The target is a bacterial Trm112 family protein.

Target sequence: MALQPWFAQLLVCPESKKPLIYFRDENFLFCPDSKLKYRIEDDIPVLLVDEAERLSDERVAELLAAAREQGLVS

Starting nanobody, numbered sequentially along the chain: EVQLQESGGGLVQAGGSLRLSCAASGSISDLNSAGWYRQAPGKQREVVAVIFGGGNTPYVDSVKGRFTISRDNAKNTVYLQMNSLKPEDTAVYYCNVRFRARGRPSEWGKGTLVTVSS

The predicted pose of the binder on its target:
């Protein structure tokens, strides 16, 4: 199940307060600044830092490259 | 287990106002999110407004400036103040709450019907 694009575009990271990147096919939200991945359960984002996956610098770089390739960032 | 009960729906003229309440059977002070969703006949359920614990409060564009989501932790209640109602706001409105507890699914109310006549 995917978030509606308008809804995804309004979401910010609770730690960094910056916009989240939504990976629609994999269905998760990503914050490059805080290096956190947030899951989505039943079309509801779980925006809790203590439940988020902390990512390695390598994984952050991979997701940023994927986001640029998919046109999710400028 | 927390149960949610919506109230405040009904028939109202276009331009009118309604206040929906979502009363929880337990504390709602420890939330991931509390939100209102709606489903019109023949359409998918859509998000209307959500309060996230981290401070996000997104609204669908069609209700911005007209609807206000809020909560009262002392009363364990989530509200949707709906002003300047339009016929296209006609739907069953559902409350949803997701708690911070890991592995706990969100809770849904049973819905309250809002009908806006022209």
């Amino acid at each position: 199940m995917a978030l509606q694009p308008w809804f995804a575009q309004l979401l910010v990271c609770p730690e960094s307060k910056k916009p989240l990147i939504y990976f629609r096919d994999e269905n998760f939200l990503f914050c490059p600044d805080s290096k956190l991945k947030y899951r989505i359960e039943d079309d509801i984002p779980v925006l809790l830092v203590d439940e988020a996956e902390r990512l390695s610098d390598e994984r952050v770089a991979e997701l940023l490259a994927a986001a640029r390739e998919q046109g999710l960032v400028s | 287990e927390v149960q949610l009960q919506e109230s405040g729906g009904g028939l109202v003229q276009a331009g009118g106002s309604l206040r929906l309440s979502c009363a929880a059977s337990g504390s709602i002070s420890d939330l991931n999110s509390a939100g209102w969703y709606r489903q019109a006949p023949g359409k998918q359920r859509e998000v209307v407004a959500v309060i996230f614990g981290g401070g996000n409060t997104p609204y669908v564009d069609s209700v911005k400036g007209r609807f206000t989501i809020s909560r009262d932790n002392a009363k364990n209640t989530v509200y949707l103040q709906m002003n300047s109602l339009k016929p296209e706001d006609t739907a069953v409105y559902y409350c949803n709450v997701r708690f911070r507890a890991r592995g706990r699914p969100s809770e849904w109310g049973k819905g309250t019907l809002v009908t806006v006549s022209s």

All structures and changes in binding described here are a computer model's predictions, not measurements.

## Trial 1: S33I

The binder's S33, in CDR1, only grazes the target's I44. What happens when it becomes isoleucine?

The replacement is predicted to be very damaging and is dropped. The model finds no convincing placement for the binder, perhaps because this spot has little room for a larger side chain.

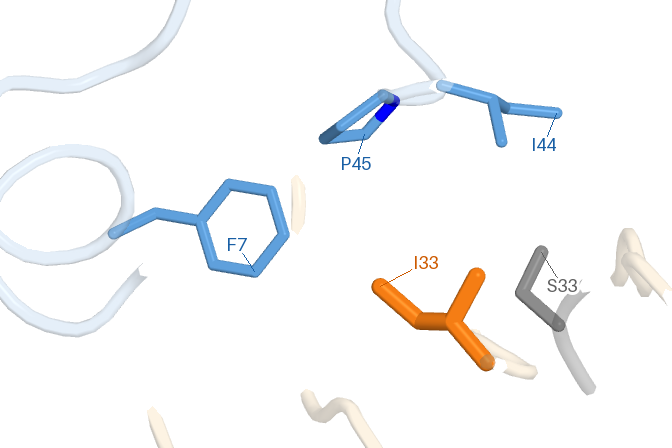
S33I near the target's F7, I44 and P45, with the old side chain gray, the new one orange and target residues blue. Dashes in these pictures mark polar contacts in a single prediction; the text goes by what most predictions agree on, which may be fewer bonds.

## Trial 2: R100L

In CDR3, R100 rests against the target's L48. Can leucine do the same job?

The prediction is that R100L is damaging, so arginine stays. No reliable complex emerges. The target's acidic D50 and E51 lie nearby, and may favor a long, positive side chain over a purely hydrophobic one.

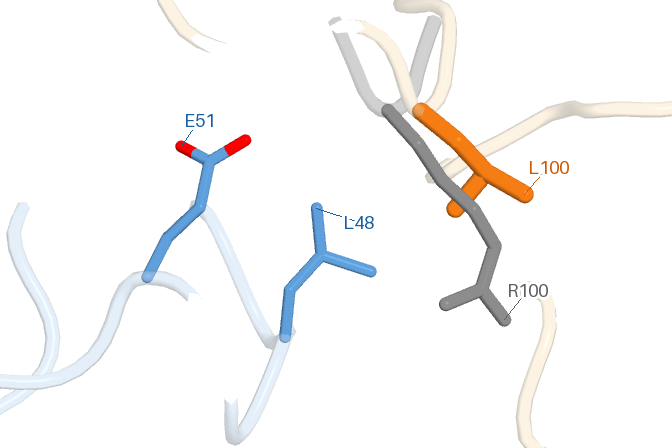
R100L beside the target's L48 and E51.

## Trial 3: Y59L and R102Y

Y59 in CDR2 brushes the target's W6 and L10. R102 in CDR3 touches the target's E51 but sits near the similarly charged R39. How do Y59L and R102Y fare together?

The pair is predicted to be tolerated, with no gain, and is not kept. L59 remains peripheral, while Y102 lies against R39 and E51 and hydrogen-bonds to E51 through its backbone. Relief from repulsion may offset lost attraction to E51.

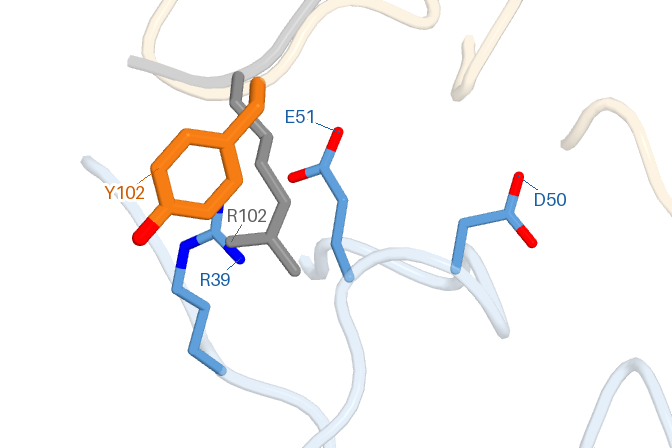
R102Y with the target's R39, D50 and E51.

## Trial 4: N56E and R100Q

N56 in CDR2 touches the target's V12 and hydrogen-bonds to its backbone, while R100 meets the target's L48. What follows from N56E with R100Q?

This combination is predicted to be severely damaging and is discarded. The binder's placement becomes uncertain. Glutamate lacks asparagine's hydrogen-bond donor and glutamine lacks arginine's charge, so either could be responsible.

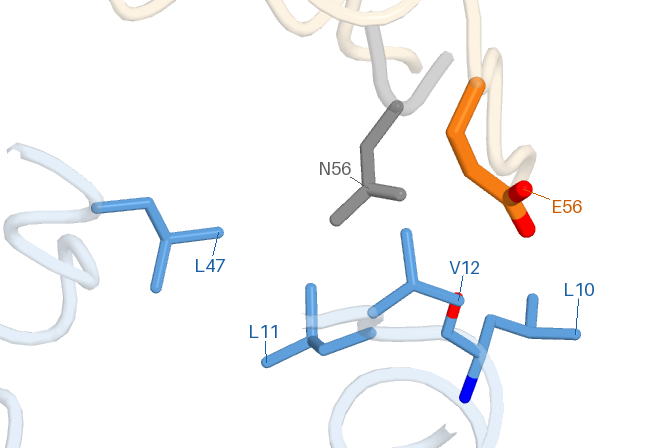
N56E among the target's L10, L11, V12 and L47.

## Trial 5: G54Q

G54 in CDR2 makes only glancing contact with the target's P14 and K17. What does a glutamine do here?

G54Q is predicted to be strongly advantageous, and the variant becomes the best design so far. Q54 settles against the target's P14 and L48 and hydrogen-bonds to the backbone of V49. It probably fills space that glycine left empty, with a polar tip suited to the exposed backbone.

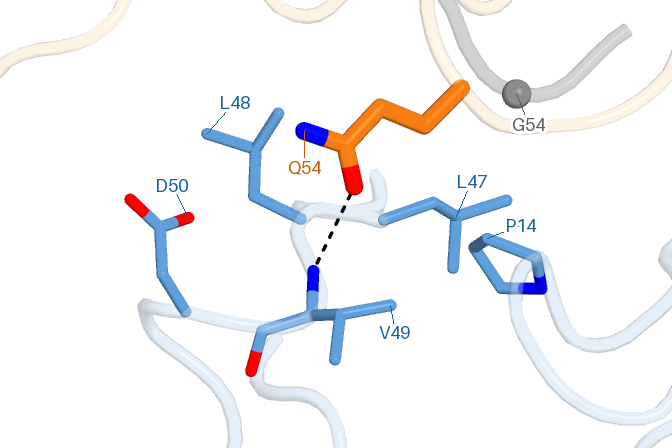
G54Q with the target's P14, L48 and V49.

## Trial 6: Q54D

Q54 now touches the target's P14, L48 and V49. Could aspartate stand in for it?

Q54D is predicted to be highly damaging, and glutamine is retained. The model cannot settle on a bound arrangement. Aspartate is shorter, charged and unable to donate a hydrogen bond, which probably suits this largely nonpolar patch poorly.

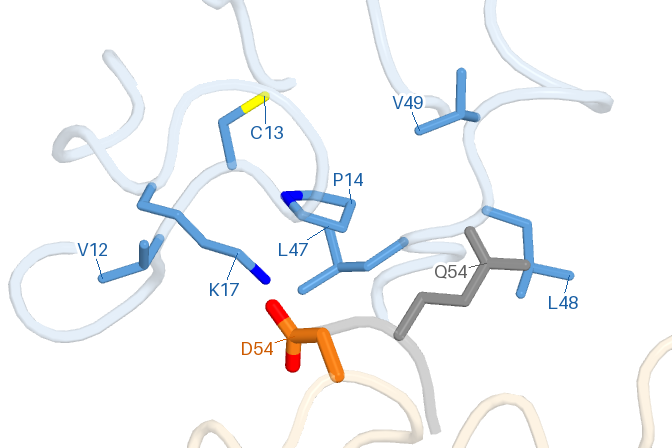
Q54D near the target's P14, K17, L48 and V49.

## Trial 7: R100K

In the best design so far, R100 contacts the target's L48 and forms a salt bridge with D50. Is lysine an adequate substitute?

Here lysine is predicted to be tolerated, though it brings no benefit and is not adopted. K100 keeps the L48 contact but loses the salt bridge. A long, positive side chain seems sufficient in this design.

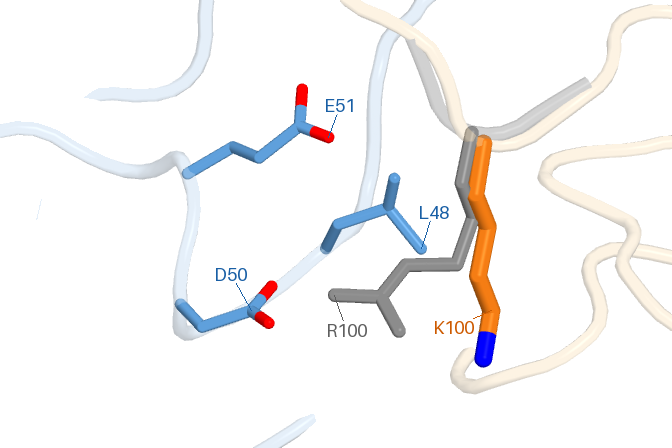
R100K beside the target's L48, D50 and E51.

## Trial 8: G55L

G55 in CDR2 just reaches the target's P14. What is the effect of giving it a leucine side chain?

The replacement is predicted to be tolerated, leaving the best design so far unchanged. L55 meets the target's P14 and K17, the binder's N56 gains contact with L11 and L47, and its P58 also reaches L11. However, Q54 loses its hold on P14, L48 and V49, so the loop appears to trade one set of contacts for another.

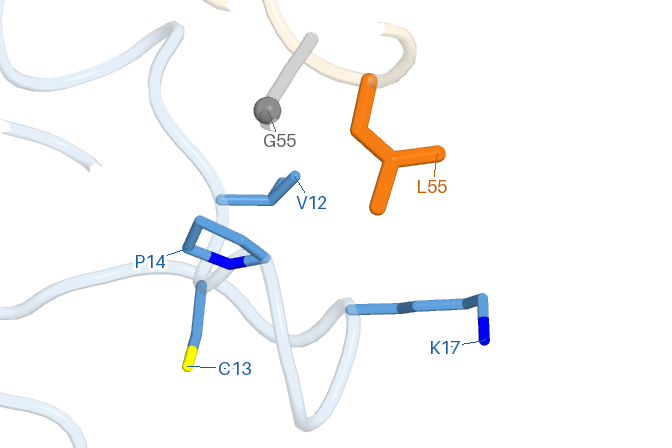
G55L with the target's V12, P14 and K17.

## Trial 9: P58W and S106F

P58 in CDR2 sits against the target's F7 and L10, and S106 in CDR3 skims the target's I44. How does the interface respond to P58W and S106F?

Together they are predicted to be very damaging, and neither is kept. No trustworthy complex is obtained. Tryptophan may crowd the target's helix where compact proline fitted, but the phenylalanine could also be at fault.

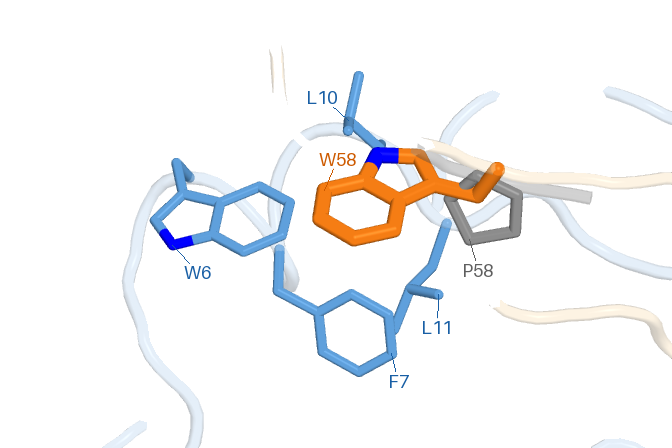
P58W near the target's W6, F7, L10 and L11, with the variant laid onto the earlier design's pose.

## Trial 10: N56F

N56 now hydrogen-bonds to the backbone of the target's L10 and V12, and also leans on V12. What if phenylalanine takes its place?

A heavily damaging effect is predicted, so N56 remains. F56 touches the target's L11, V12 and L47 but cannot make the backbone hydrogen bonds, and the binder's Q54 loses its bond to V49. Added hydrophobic contact apparently does not repay the loss of these polar anchors.

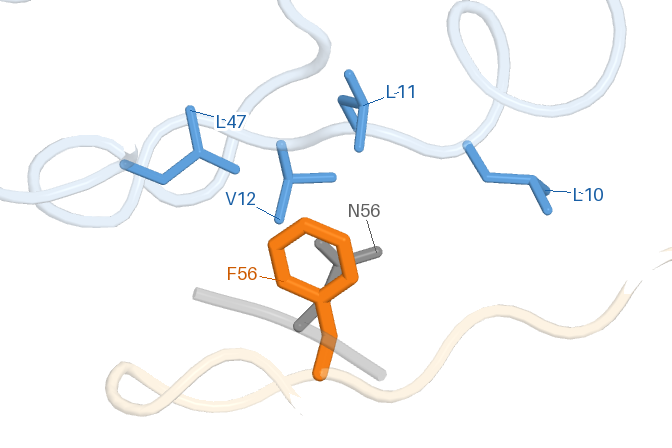
N56F among the target's L10, L11, V12 and L47.

## Trial 11: F52Y

F52 in CDR2 nestles among the target's F7, L11, P45 and L47. Does adding a hydroxyl group matter?

F52Y is predicted to be damaging and is set aside. Tyrosine keeps the same neighbors, but the binder's N32 loses contact with the target's V46, and its R102 with E51. The hydroxyl may sit awkwardly in this hydrophobic pocket and nudge the binder.

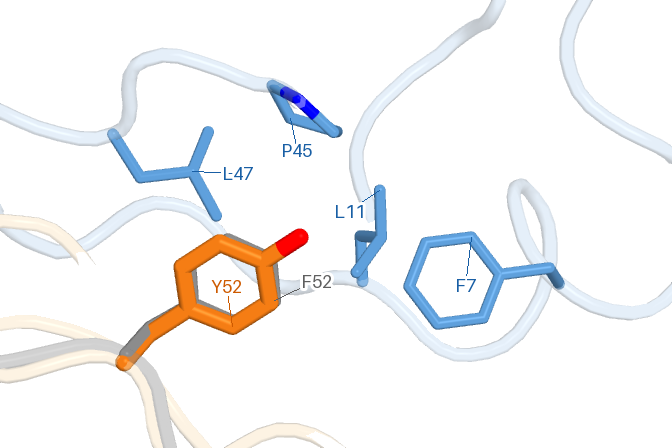
F52Y with the target's F7, L11, P45 and L47.

## Trial 12: S33Q

S33 still makes only light contact with the target's I44. How does glutamine fare here?

S33Q is predicted to be strongly damaging, and serine stays. Q33 hydrogen-bonds to the backbone of the target's P45 and L47, but the binder's N32 loses those same bonds and its contact with V46. New contacts from the binder's Y37, N96 and W108 to I44 do not compensate. As with isoleucine, extra size seems to disturb the fit.

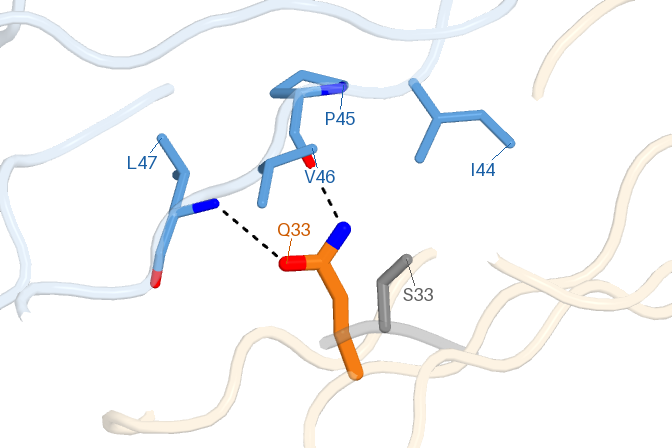
S33Q alongside the target's I44, P45, V46 and L47.

## Trial 13: R98K

R98 in CDR3 forms a salt bridge with the target's E41 and touches I44, but lies close to the target's positive R39. What does lysine change?

The replacement is predicted to be advantageous, giving a new best design so far. K98 keeps the salt bridge and rests against E41 and I44 without the close approach to R39. The binder's G103 gains a backbone hydrogen bond to E41, while its R102 shifts contact from E51 to R39. The slimmer side chain probably preserves the attraction with less repulsion.

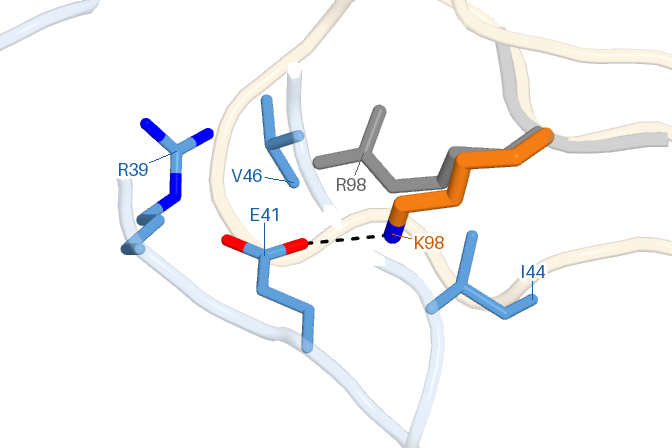
R98K with the target's R39, E41, I44 and V46.

## Trial 14: G53A and S106R

G53 in CDR2 has no consistent contact with the target, and S106 brushes the target's D42 and I44. What comes of G53A with S106R?

The two together are predicted to be advantageous, and both enter the best design so far. R106 lies against D42 and I44 and forms hydrogen bonds with D42 that involve both residues' backbones. The binder's F52 also reaches I44, and its R102 forms a salt bridge with E51. Arginine plausibly suits this acidic loop, but A53, though still without a stable contact, may help by stiffening CDR2.

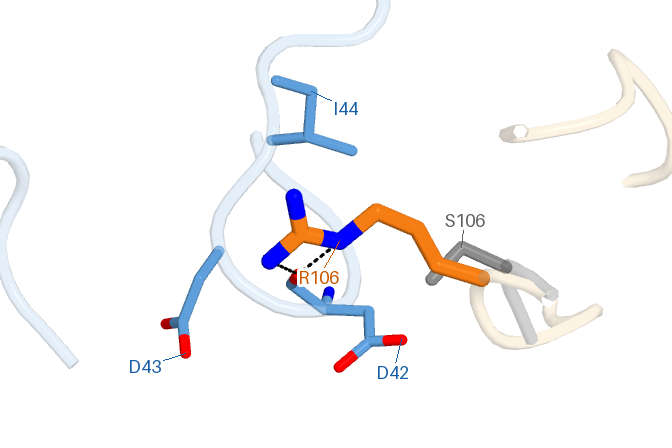
S106R beside the target's D42, D43 and I44.

## Trial 15: F52W and G103P

F52 contacts the target's F7, L11, I44, P45 and L47, and the backbone of G103 in CDR3 hydrogen-bonds to the target's E41. What do F52W and G103P do?

They are predicted to be severely damaging and are not carried forward. W52 keeps the same neighbors, while P103 loses touch with the target. Proline has no backbone NH to donate and restricts the loop's shape, which could explain the result, as could tryptophan's bulk.

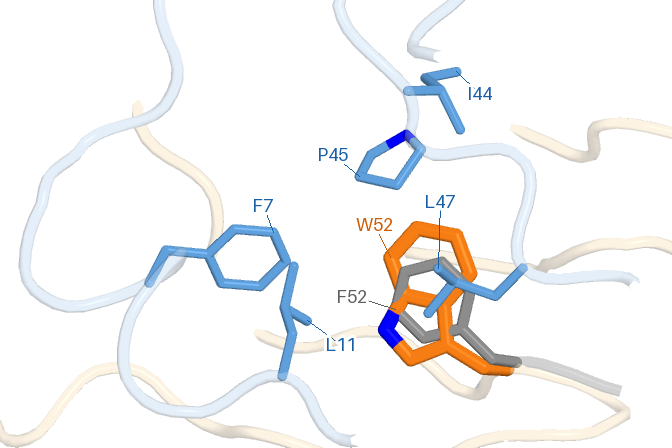
F52W with the target's F7, L11, I44, P45 and L47.

## Trial 16: R100K

R100 still touches the target's L48 and pairs with D50, but the binder now also carries A53, K98 and R106. How does lysine fare in this setting?

This time R100K is predicted to be very damaging, so arginine is kept. K100 retains L48 and loses D50 as before, but now the binder shifts. Its N32 loses the P45 hydrogen bond and the V46 contact, and its F52 leaves I44. The binder's Y37 reaches I44, and its K98 pairs with E51 but approaches R39. The D50 salt bridge may matter more here, a reminder that tolerance depends on the rest of the design.

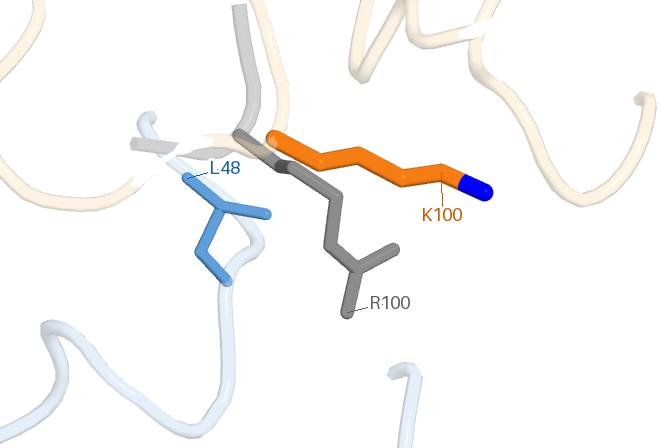
R100K beside the target's L48, with the old binder laid onto the new pose.

## Trial 17: Q54I and R102Q

Q54 contacts the target's P14 and L48 and bonds to the V49 backbone. R102 lies against the target's R39 and forms a salt bridge with E51. What is the result of Q54I with R102Q?

The pair is predicted to be damaging and is left behind. I54 keeps only P14, and Q102 only R39. Removing the charge repulsion apparently does not cover the lost interactions, though the cost cannot be divided between the replacements.

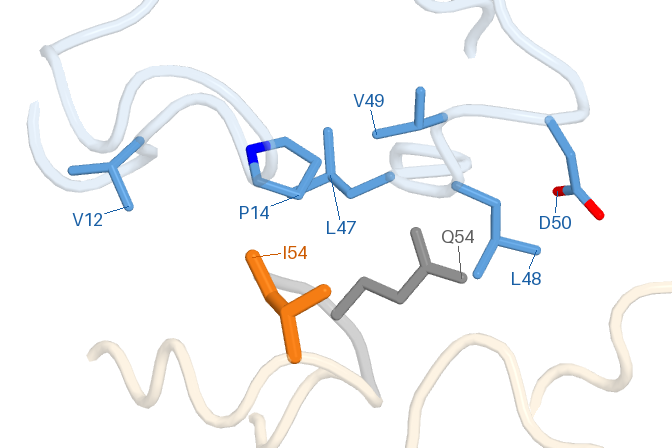
Q54I near the target's P14, L48 and V49.

## Trial 18: Q54D and G103L

Q54 holds the target's P14, L48 and V49, and G103 bonds through its backbone to the target's E41. How do Q54D and G103L work together?

The outcome is predicted to be highly damaging, and neither is adopted. D54 keeps P14 and forms a salt bridge with the target's K17, but gives up L48 and V49. L103 touches E41 without the hydrogen bond. The binder's N56 also loses its bonds to L10 and V12, and its F52 loses I44. Aspartate may pull CDR2 out of position, consistent with its earlier result alone, although leucine could contribute.

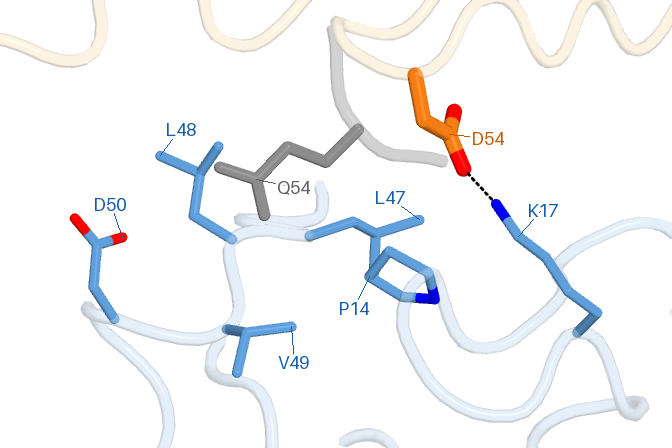
Q54D with the target's P14, K17, L48 and V49.

## What this target wants from a binder

The best design overall comes from trial 14 and carries G53A, G54Q, R98K and S106R. It is predicted to bind much better than the starting nanobody, with a confidently modelled interface.

Final sequence: EVQLQESGGGLVQAGGSLRLSCAASGSISDLNSAGWYRQAPGKQREVVAVIFAQGNTPYVDSVKGRFTISRDNAKNTVYLQMNSLKPEDTAVYYCNVKFRARGRPREWGKGTLVTVSS

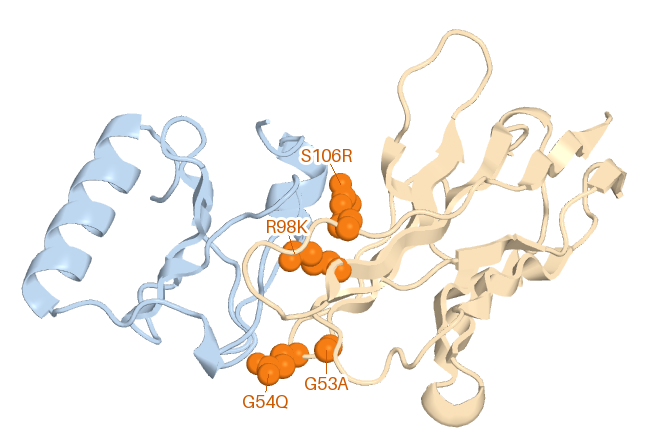
The whole final complex, with the target pale blue, the binder pale orange and side chains that differ from the start as orange spheres.

The predictions favor a snug hydrophobic center. The binder's F52 sits among the target's F7, L11, I44, P45 and L47, and is preferred to tyrosine. The binder's V47, V50, P58 and V60 cover the target's W6, F7 and L10, although only P58 was varied, and never alone.

Around that center, they favor neutral amides that bond to the target's backbone: N32 to P45 and L47, Q54 to V49, and N56 to L10 and V12. In CDR3, they favor positive side chains facing the target's acidic residues: lysine at 98 for E41, arginine at 100 for D50, and probably arginine at 106 for D42, whose benefit was seen only together with A53. Binder positions 55, 59 and 102 appear more permissive.

The predictions argue against enlarging the binder's S33, putting aspartate at 54, trading the hydrogen bonds of N56 for hydrophobic bulk, or replacing R100 in the final design. Keeping G103 also looks prudent, though its replacements were tested only in pairs. Throughout, new contacts tend to be favored only when the existing anchors stay in place.